An arginine on one of the target's helices stands out at this site, reaching both the backbone of the starting binder and one of its acidic side chains while aromatic rings lie against it. The target is an immunity protein from Enterobacterales, and its partner is a helical minibinder of 63 residues. Every structure and binding outcome here is a computer prediction, not a measurement.

Target sequence: MVNFDEMVIHEEMKDVILFLIGRREQGMSHPSLDRFFNLHKADKKYESYNTKLISDTKVLINQGEIVSGYKKGPNWKAPKFVTEKKYGIE

Starting binder: MTEEERRAAAARLAYVLGRLSDEELRRLYRRYARRKDPSRRARRARRLMRRWLEEFRDLERAA

Predicted complex (target, then binder):
Amino acid sequence: MVNFDEMVIHEEMKDVILFLIGRREQGMSHPSLDRFFNLHKADKKYESYNTKLISDTKVLINQGEIVSGYKKGPNWKAPKFVTEKKYGIE
Amino acid sequence: MTEEERRAAAARLAYVLGRLSDEELRRLYRRYARRKDPSRRARRARRLMRRWLEEFRDLERAA
Repeated sequence: MVNFDEMVIHEEMKDVILFLIGRREQGMSHPSLDRFFNLHKADKKYESYNTKLISDTKVLINQGEIVSGYKKGPNWKAPKFVTEKKYGIE
Repeated sequence: MTEEERRAAAARLAYVLGRLSDEELRRLYRRYARRKDPSRRARRARRLMRRWLEEFRDLERAA
């Protein structure tokens, strides 16, 4: 069981996006990401998580870590908390 | 209805549905599926709900 609330609270949004996009081969669309952050306490951490989500996805696209869709980009790399198996990640 | 108004209505629908919990979304999806409303708007809503239920299930199961 992955503790998504703790993940959102303790990790940077860009890293959570990288985790989510990497979790499924099909990736996740922007509305799906917005829904995830809405459901998992992003409003407790960010003044406007939806504005930051727009900005952070643009940064990740510019860095080649994700591509439109959103799917893994050529420079995608698993966040450190994934390789450390935090929050119940296996 | 204009194209701009149509896009705004679709965005509002996605926003409202996106705030539902997985349990609430599952209940609503079952009701929508039974009605089989053929309108473009209803088909879009059913596809979005099914997509979200599948996506979030995958997130939880891919441990």

That arginine is the target's Arg35, which hydrogen-bonds to the backbone of binder Leu20 and forms a salt bridge with binder Asp22. Most other contacts come from the binder's third helix, where Trp52, Phe56 and Leu59 supply nonpolar surface and Glu55 and Asp58 pair with target Arg24. Each design makes its substitutions in the running best, initially this starting binder.

## Design 1: Leu59Phe

Binder Leu59, on the third helix, nestles among target Phe4, Leu20, Arg23, Met28 and Phe36, with a backbone hydrogen bond to Arg23. Set against the running best, the Leu59Phe variant is far inferior in predicted binding. It cannot be placed reliably on the target, so its contacts are unknown. Probably the rigid ring is too large for a space that accommodates leucine.

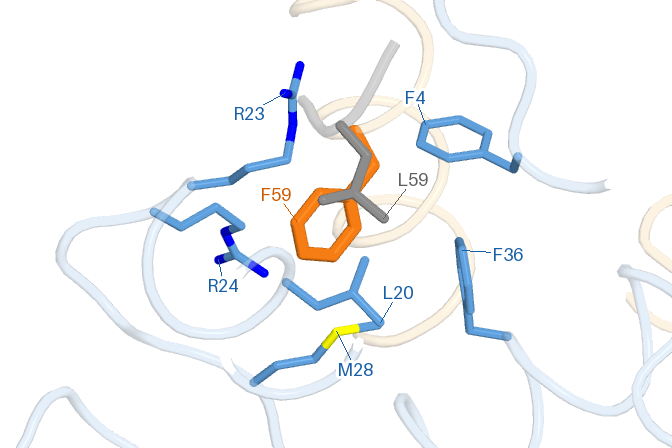
Leu59Phe, with the old side chain in gray, the new in orange, and target residues including Phe4, Leu20, Met28 and Phe36 in blue. Only one of the repeated predictions is pictured each time, with dashes for its possible hydrogen bonds; a bond that most other predictions lack is treated as absent in the text.

## Design 2: Val16Met and Phe56Glu

Val16, on the binder's first helix, makes no lasting contact, whereas Phe56 lies against target Met28, Arg35, Phe36 and Leu39. Together, Val16Met and Phe56Glu are a predicted loss for binding. No dependable arrangement emerges. I suspect the cost of burying a carboxylate against mostly nonpolar neighbours, though this pair alone cannot assign the blame.

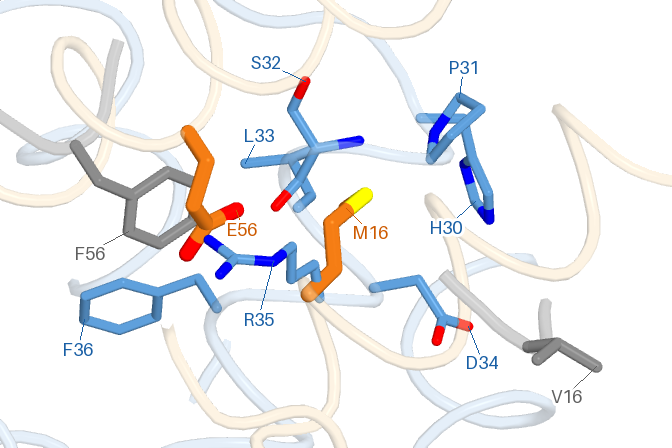
The Val16Met and Phe56Glu variant laid onto the earlier pose, near target Pro31, Ser32, Arg35 and Phe36.

## Design 3: Arg19His

Arg19, late in the binder's first helix, only grazes target Asn38. The binder with Arg19His is predicted to underperform the running best. Its placement is uncertain, and so faint an original contact hardly explains the loss. Histidine is shorter and mostly neutral, so reach or charge may matter here.

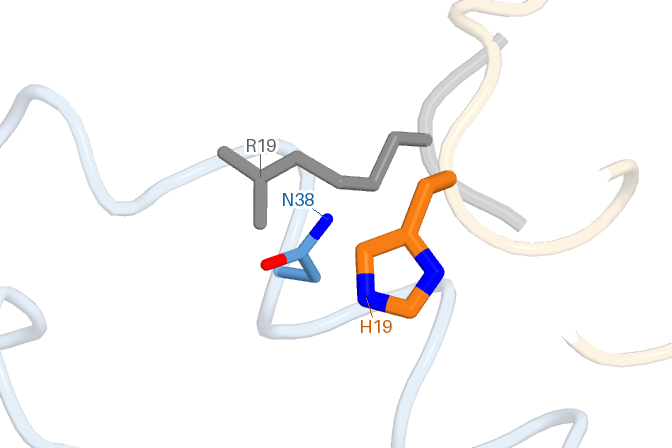
Arg19His beside target Asn38.

## Design 4: Gly18Asp and Arg19Phe

Binder Gly18 brushes target Arg35 and Asn38, and its neighbour Arg19 also skims Asn38. Once Gly18Asp and Arg19Phe are introduced, the modelled interaction weakens. The new contacts cannot be read with confidence. Adding a side chain where glycine left room could be responsible, as could exchanging a flexible cation for a ring.

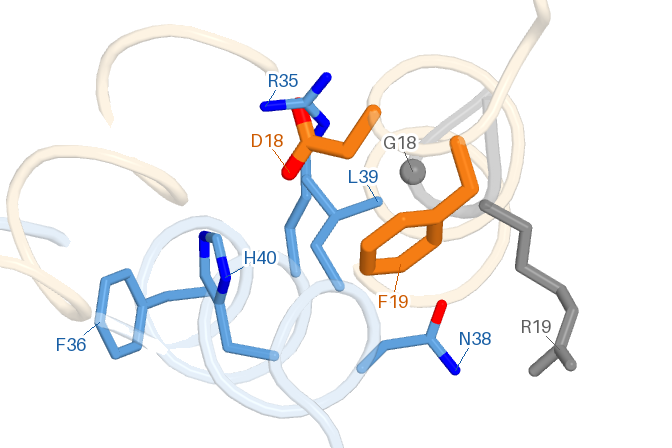
Gly18Asp and Arg19Phe superimposed on the earlier pose, with target Arg35, Phe36, Asn38, Leu39 and His40.

## Design 5: Leu59Ile

Leu59Ile preserves the size of the side chain lodged among target Phe4, Leu20, Arg23, Met28 and Phe36, but moves its branch next to the backbone. Under this variant, interaction with the target is predicted to be disfavoured. The binder finds no well-defined position. Since phenylalanine also loses, this hollow seems to select for leucine's shape as well as its hydrophobicity.

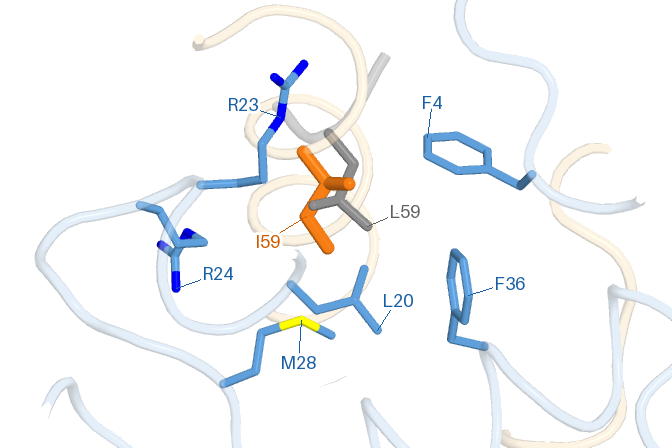
Leu59Ile among target Phe4, Leu20, Arg23, Met28 and Phe36.

## Design 6: Arg51Tyr and Ala62Leu

Arg51, on the binder's third helix, hydrogen-bonds to target Ser29, while Ala62, in the C-terminal tail, just reaches target Arg23. Arg51Tyr with Ala62Leu is expected to weaken binding greatly. There is no trustworthy geometry to inspect. Losing the hydrogen bond and crowding the tail are both possible causes, and the pair does not separate them.

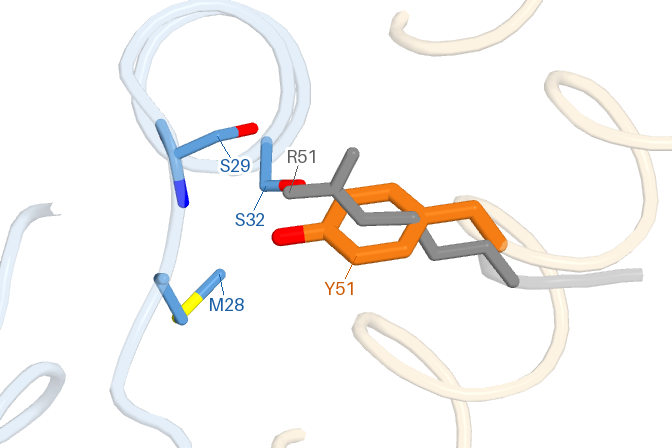
Arg51Tyr overlaid on the earlier pose, near target Met28, Ser29 and Ser32.

## Design 7: Phe56Asp

Phe56Asp puts a short acid in place of the ring that covers target Met28, Arg35, Phe36 and Leu39. Compared with the running best, its computed binding is far inferior. The complex is left unresolved. Aspartate is costly to strip of water and a poor helix former, and both properties probably count against it here.

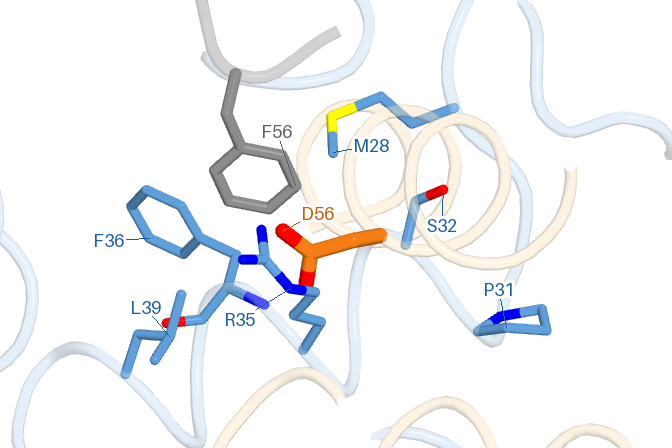
Phe56Asp laid onto the earlier pose, facing target Met28, Arg35, Phe36 and Leu39.

## Design 8: Leu25Arg and Phe56Asp

The same replacement of the Phe56 ring now comes with Leu25Arg, on the binder's second helix, where leucine lightly touches target Arg35. The pair is a loss for predicted binding. Again the binder has no reliable placement. Phe56Asp is probably enough to explain the result; the drop is milder than with that substitution alone, for reasons the contacts do not reveal.

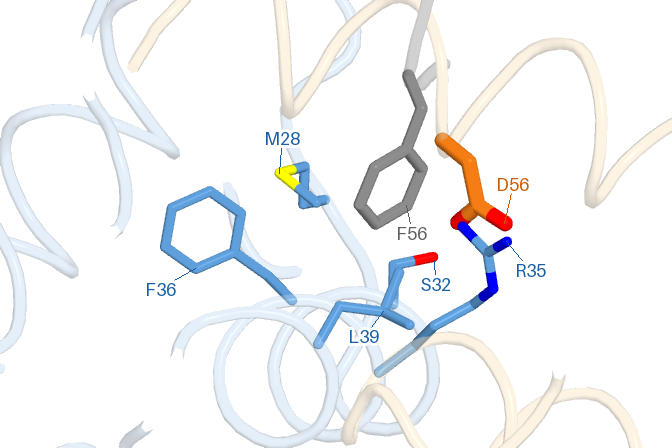
Phe56Asp from the double variant, set on the earlier pose beside target Met28, Ser32, Arg35, Phe36 and Leu39.

## Design 9: Leu20Phe

The binder's own Leu20 sits in the loop between its first two helices and hydrogen-bonds through its backbone to target Arg35. The binder with Leu20Phe falls short of the running best in predicted binding. Its contacts are uncertain. Phenylalanine offers the same backbone atoms, so the effect may be indirect, with the larger ring disturbing the loop.

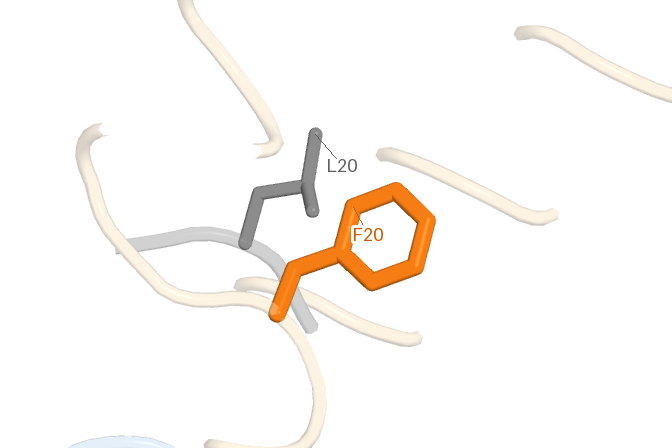
Leu20Phe on the earlier pose, with no target residue near enough to draw.

## Design 10: Glu55Tyr

Glu55, on the binder's third helix, rests against target Arg24, forms a salt bridge with it and hydrogen-bonds to target Ser32. Once Glu55Tyr is introduced, the computed interaction weakens. No clear binding mode remains. Tyrosine cannot supply the negative charge, and its hydroxyl is probably ill placed to take over the bond to serine.

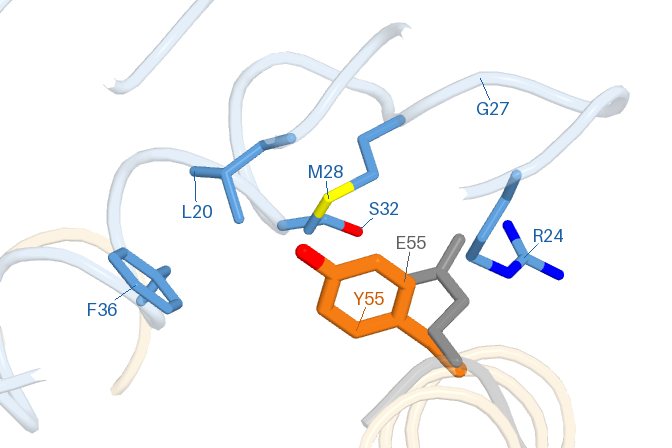
Glu55Tyr overlaid on the earlier pose, near target Arg24, Met28 and Ser32.

## Design 11: Leu25Gln

Leu25Gln puts a polar amide on the second helix, where leucine has only glancing contact with target Arg35. Under this variant, interaction is predicted to be strongly disfavoured. The binder's position becomes doubtful, and the interface contacts do not explain so large a loss. Leucine may instead help hold the binder's helices together.

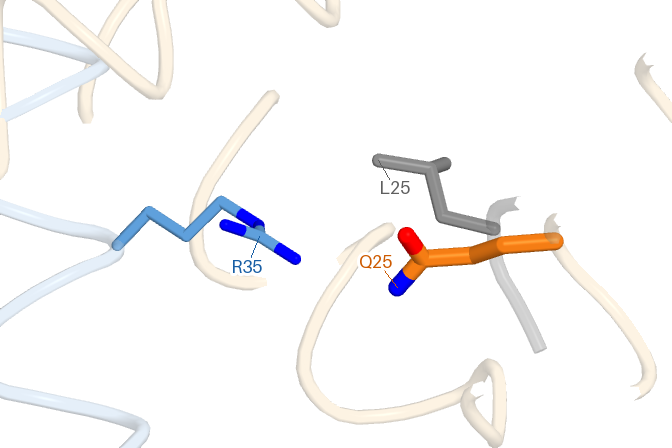
Leu25Gln laid onto the earlier pose, with target Arg35.

## Design 12: Phe56Glu

Phe56Glu now appears alone, removing the ring from target Met28, Arg35, Phe36 and Leu39. It is expected to weaken binding. No convincing complex results, and the loss evidently does not require Val16Met. With both acids faring badly, negative charge seems unwelcome at this position, despite the nearby target arginine.

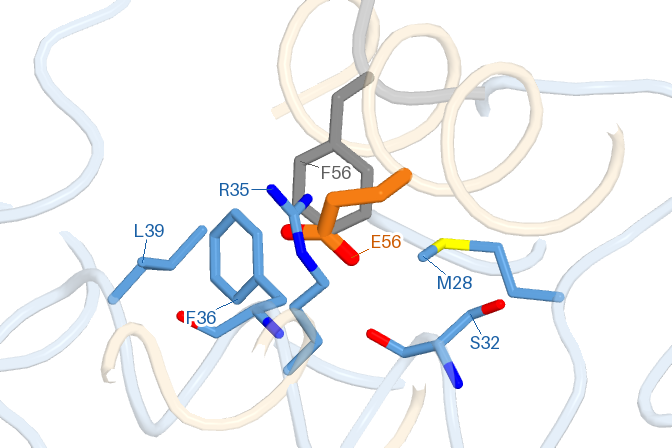
Phe56Glu superimposed on the earlier pose, among target Met28, Arg35, Phe36 and Leu39.

## Design 13: Ala63Trp

Ala63, the binder's last residue, makes marginal contact with target Glu90. Set against the running best, the Ala63Trp variant is inferior in modelled binding. Where the indole would settle is unclear. The tail may have no good place for such bulk, but that is only a guess.

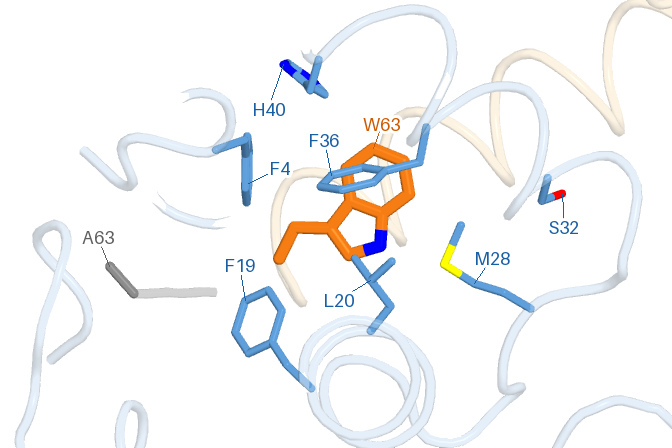
Ala63Trp laid onto the earlier pose, with target residues including Phe4, Phe19, Leu20 and Phe36.

## Design 14: Gly18Gln

Binder Gly18 lies where the first helix passes lightly over target Arg35 and Asn38. Gly18Gln is a large predicted loss for binding. The variant has no settled orientation. The result agrees with the earlier pair containing Gly18Asp, and suggests that this close approach leaves little room for a side chain.

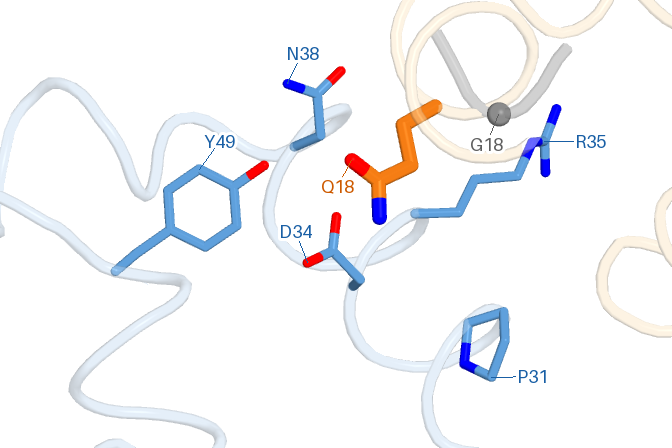
Gly18Gln on the earlier pose, near target Pro31, Asp34, Arg35, Asn38 and Tyr49.

## Design 15: Asp22Pro and Leu59Ala

Asp22, early in the binder's second helix, pairs with target Arg35, and Leu59 fills the hollow around target Phe4, Leu20 and Met28. The binder with Asp22Pro and Leu59Ala is predicted to underperform the running best by a wide margin. It cannot be positioned with confidence. Losing the salt bridge or emptying the hollow could each contribute. The starting binder remains the running best.

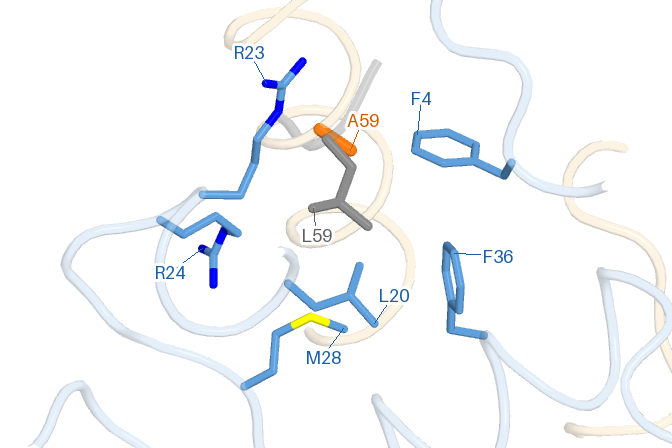
Leu59Ala overlaid on the earlier pose, among target Phe4, Leu20, Arg23, Met28 and Phe36.

## Design 16: Phe56Arg

Phe56Arg puts a long, positively charged side chain where the ring meets target Met28, Arg35, Phe36 and Leu39. Once it is introduced, the predicted interaction strengthens, and this design becomes the running best.

Arg56 gives up those neighbours and leans on target Phe4. Elsewhere, the backbones of binder Leu17 and Gly18 gain hydrogen bonds to target Arg35, and binder Arg19 forms a salt bridge with target Asp34, while binder Trp52 loses its packing against target Pro31 and Ser32. The benefit probably comes from this wider resettling. Arginine may permit it because its long stem can touch nonpolar surface while its charged tip stays in water, which the shorter acids manage less easily.

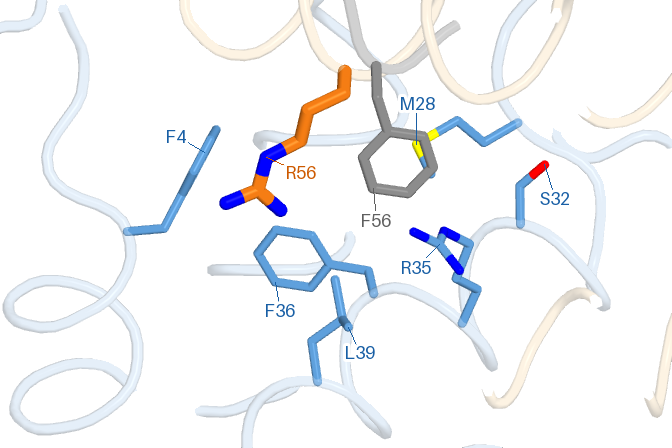
Phe56Arg with target Phe4, Met28, Ser32, Arg35, Phe36 and Leu39.

## Design 17: Arg56Leu

Arg56Leu exchanges the new arginine, resting on target Phe4, for a compact hydrophobic residue. Under this variant, the modelled interaction is heavily disfavoured, so Arg56 stays. Leu56 makes no persistent contact, and the binder sits differently on the target. Hydrophobicity alone seems insufficient here; arginine's reach, its charge or both may sustain the better arrangement.

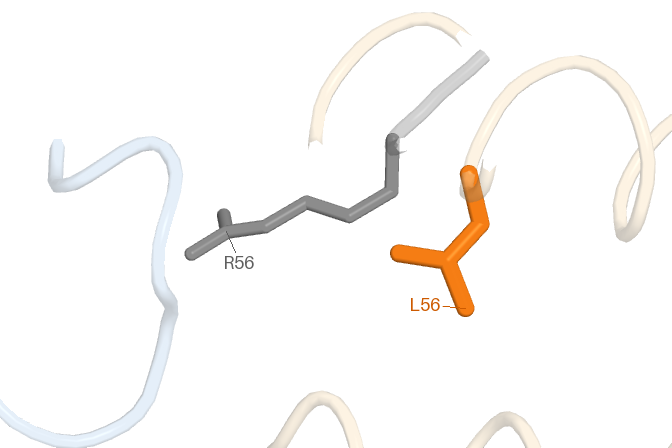
Arg56Leu, with the old binder laid onto the new pose and no target residue close enough to draw.

## Design 18: Asp22Asn and Ala62Lys

In the running best, binder Asp22 keeps its salt bridge to target Arg35, and Ala62 now lies against target Glu90, their backbones hydrogen-bonded. Asp22Asn with Ala62Lys is expected to improve binding, and both are carried forward alongside Arg56.

Asn22 holds Arg35 through a hydrogen bond instead. Lys62 retains the contacts with Glu90, adds a salt bridge to it and touches target Met1, although binder Glu60 loses its packing against target Phe4. The new charge pair is a plausible source of the gain, but neither substitution is tested alone.

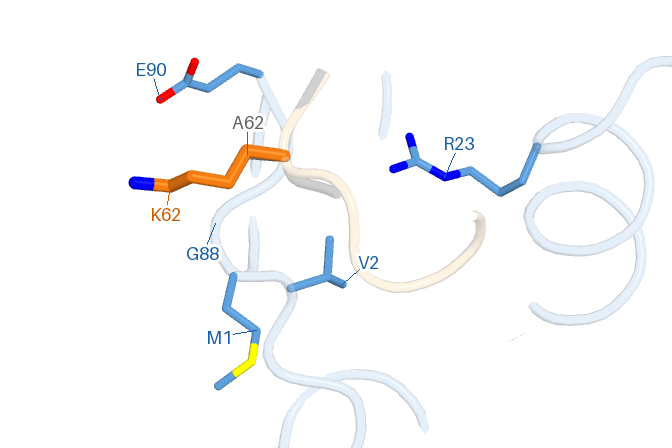
Ala62Lys near target Met1, Val2, Arg23, Gly88 and Glu90.

## Design 19: Arg51Glu

Binder Arg51, which originally bonded to target Ser29, has no stable partner on the target in the running best. Arg51Glu reverses its charge. Set against the running best, this variant is superior in predicted binding and is kept.

Glu51 has no steady contact either, but binder Glu60 regains its packing against target Phe4. Direct contacts at position 51 therefore do not explain the gain. Perhaps less positive charge steadies this arginine-rich helix or eases its approach to the target's arginines.

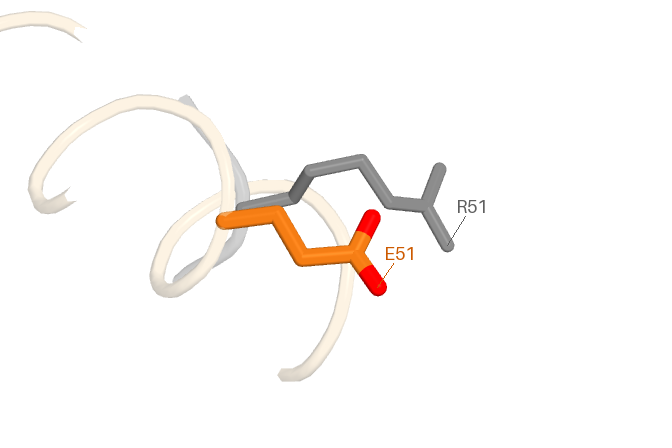
Arg51Glu, with no target residue within drawing distance.

## The resulting binder

The best design overall carries Asp22Asn, Arg51Glu, Phe56Arg and Ala62Lys. Its predicted binding is far better than that of the starting binder, and its interface is modelled with confidence.

Final binder: MTEEERRAAAARLAYVLGRLSNEELRRLYRRYARRKDPSRRARRARRLMREWLEERRDLERKA

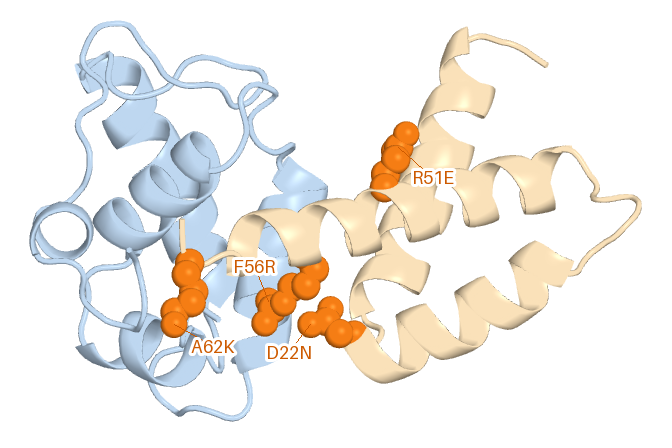
The whole final complex, with the target in pale blue, the binder in pale orange and the side chains that differ from the start as orange spheres.

## What this target wants

The predictions favour a binder that surrounds target Arg35 with hydrogen-bond acceptors, here the backbones of Gly18 and Leu20 and the side chain of Asn22. A formal charge at position 22 appears dispensable, at least alongside Lys62. Position 18 does best as glycine, and position 19 as an arginine that reaches target Asp34 and Asn38.

Along the third helix, the favoured design keeps Trp52 against target Pro31 and Arg35 and bonded to Ser32, with the acids Glu55 and Asp58 facing target Arg24, though positions 52 and 58 are never varied. Leucine is the preferred shape at 59, in the hollow by target Phe4, Leu20 and Met28. Arginine is the best residue tried at 56, where it joins Glu60 against Phe4. The predictions also favour an acid at 51, apparently acting indirectly, and, in company with Asn22, a lysine at 62 that pairs with target Glu90.

They argue against acids or leucine at 56, a reshaped side chain at 59, tyrosine at 55, histidine at 19, added bulk at 18, 20 or 63, and glutamine at 25. Several of these positions scarcely meet the target, so a light contact is no assurance that a residue can be changed without a cost in predicted binding.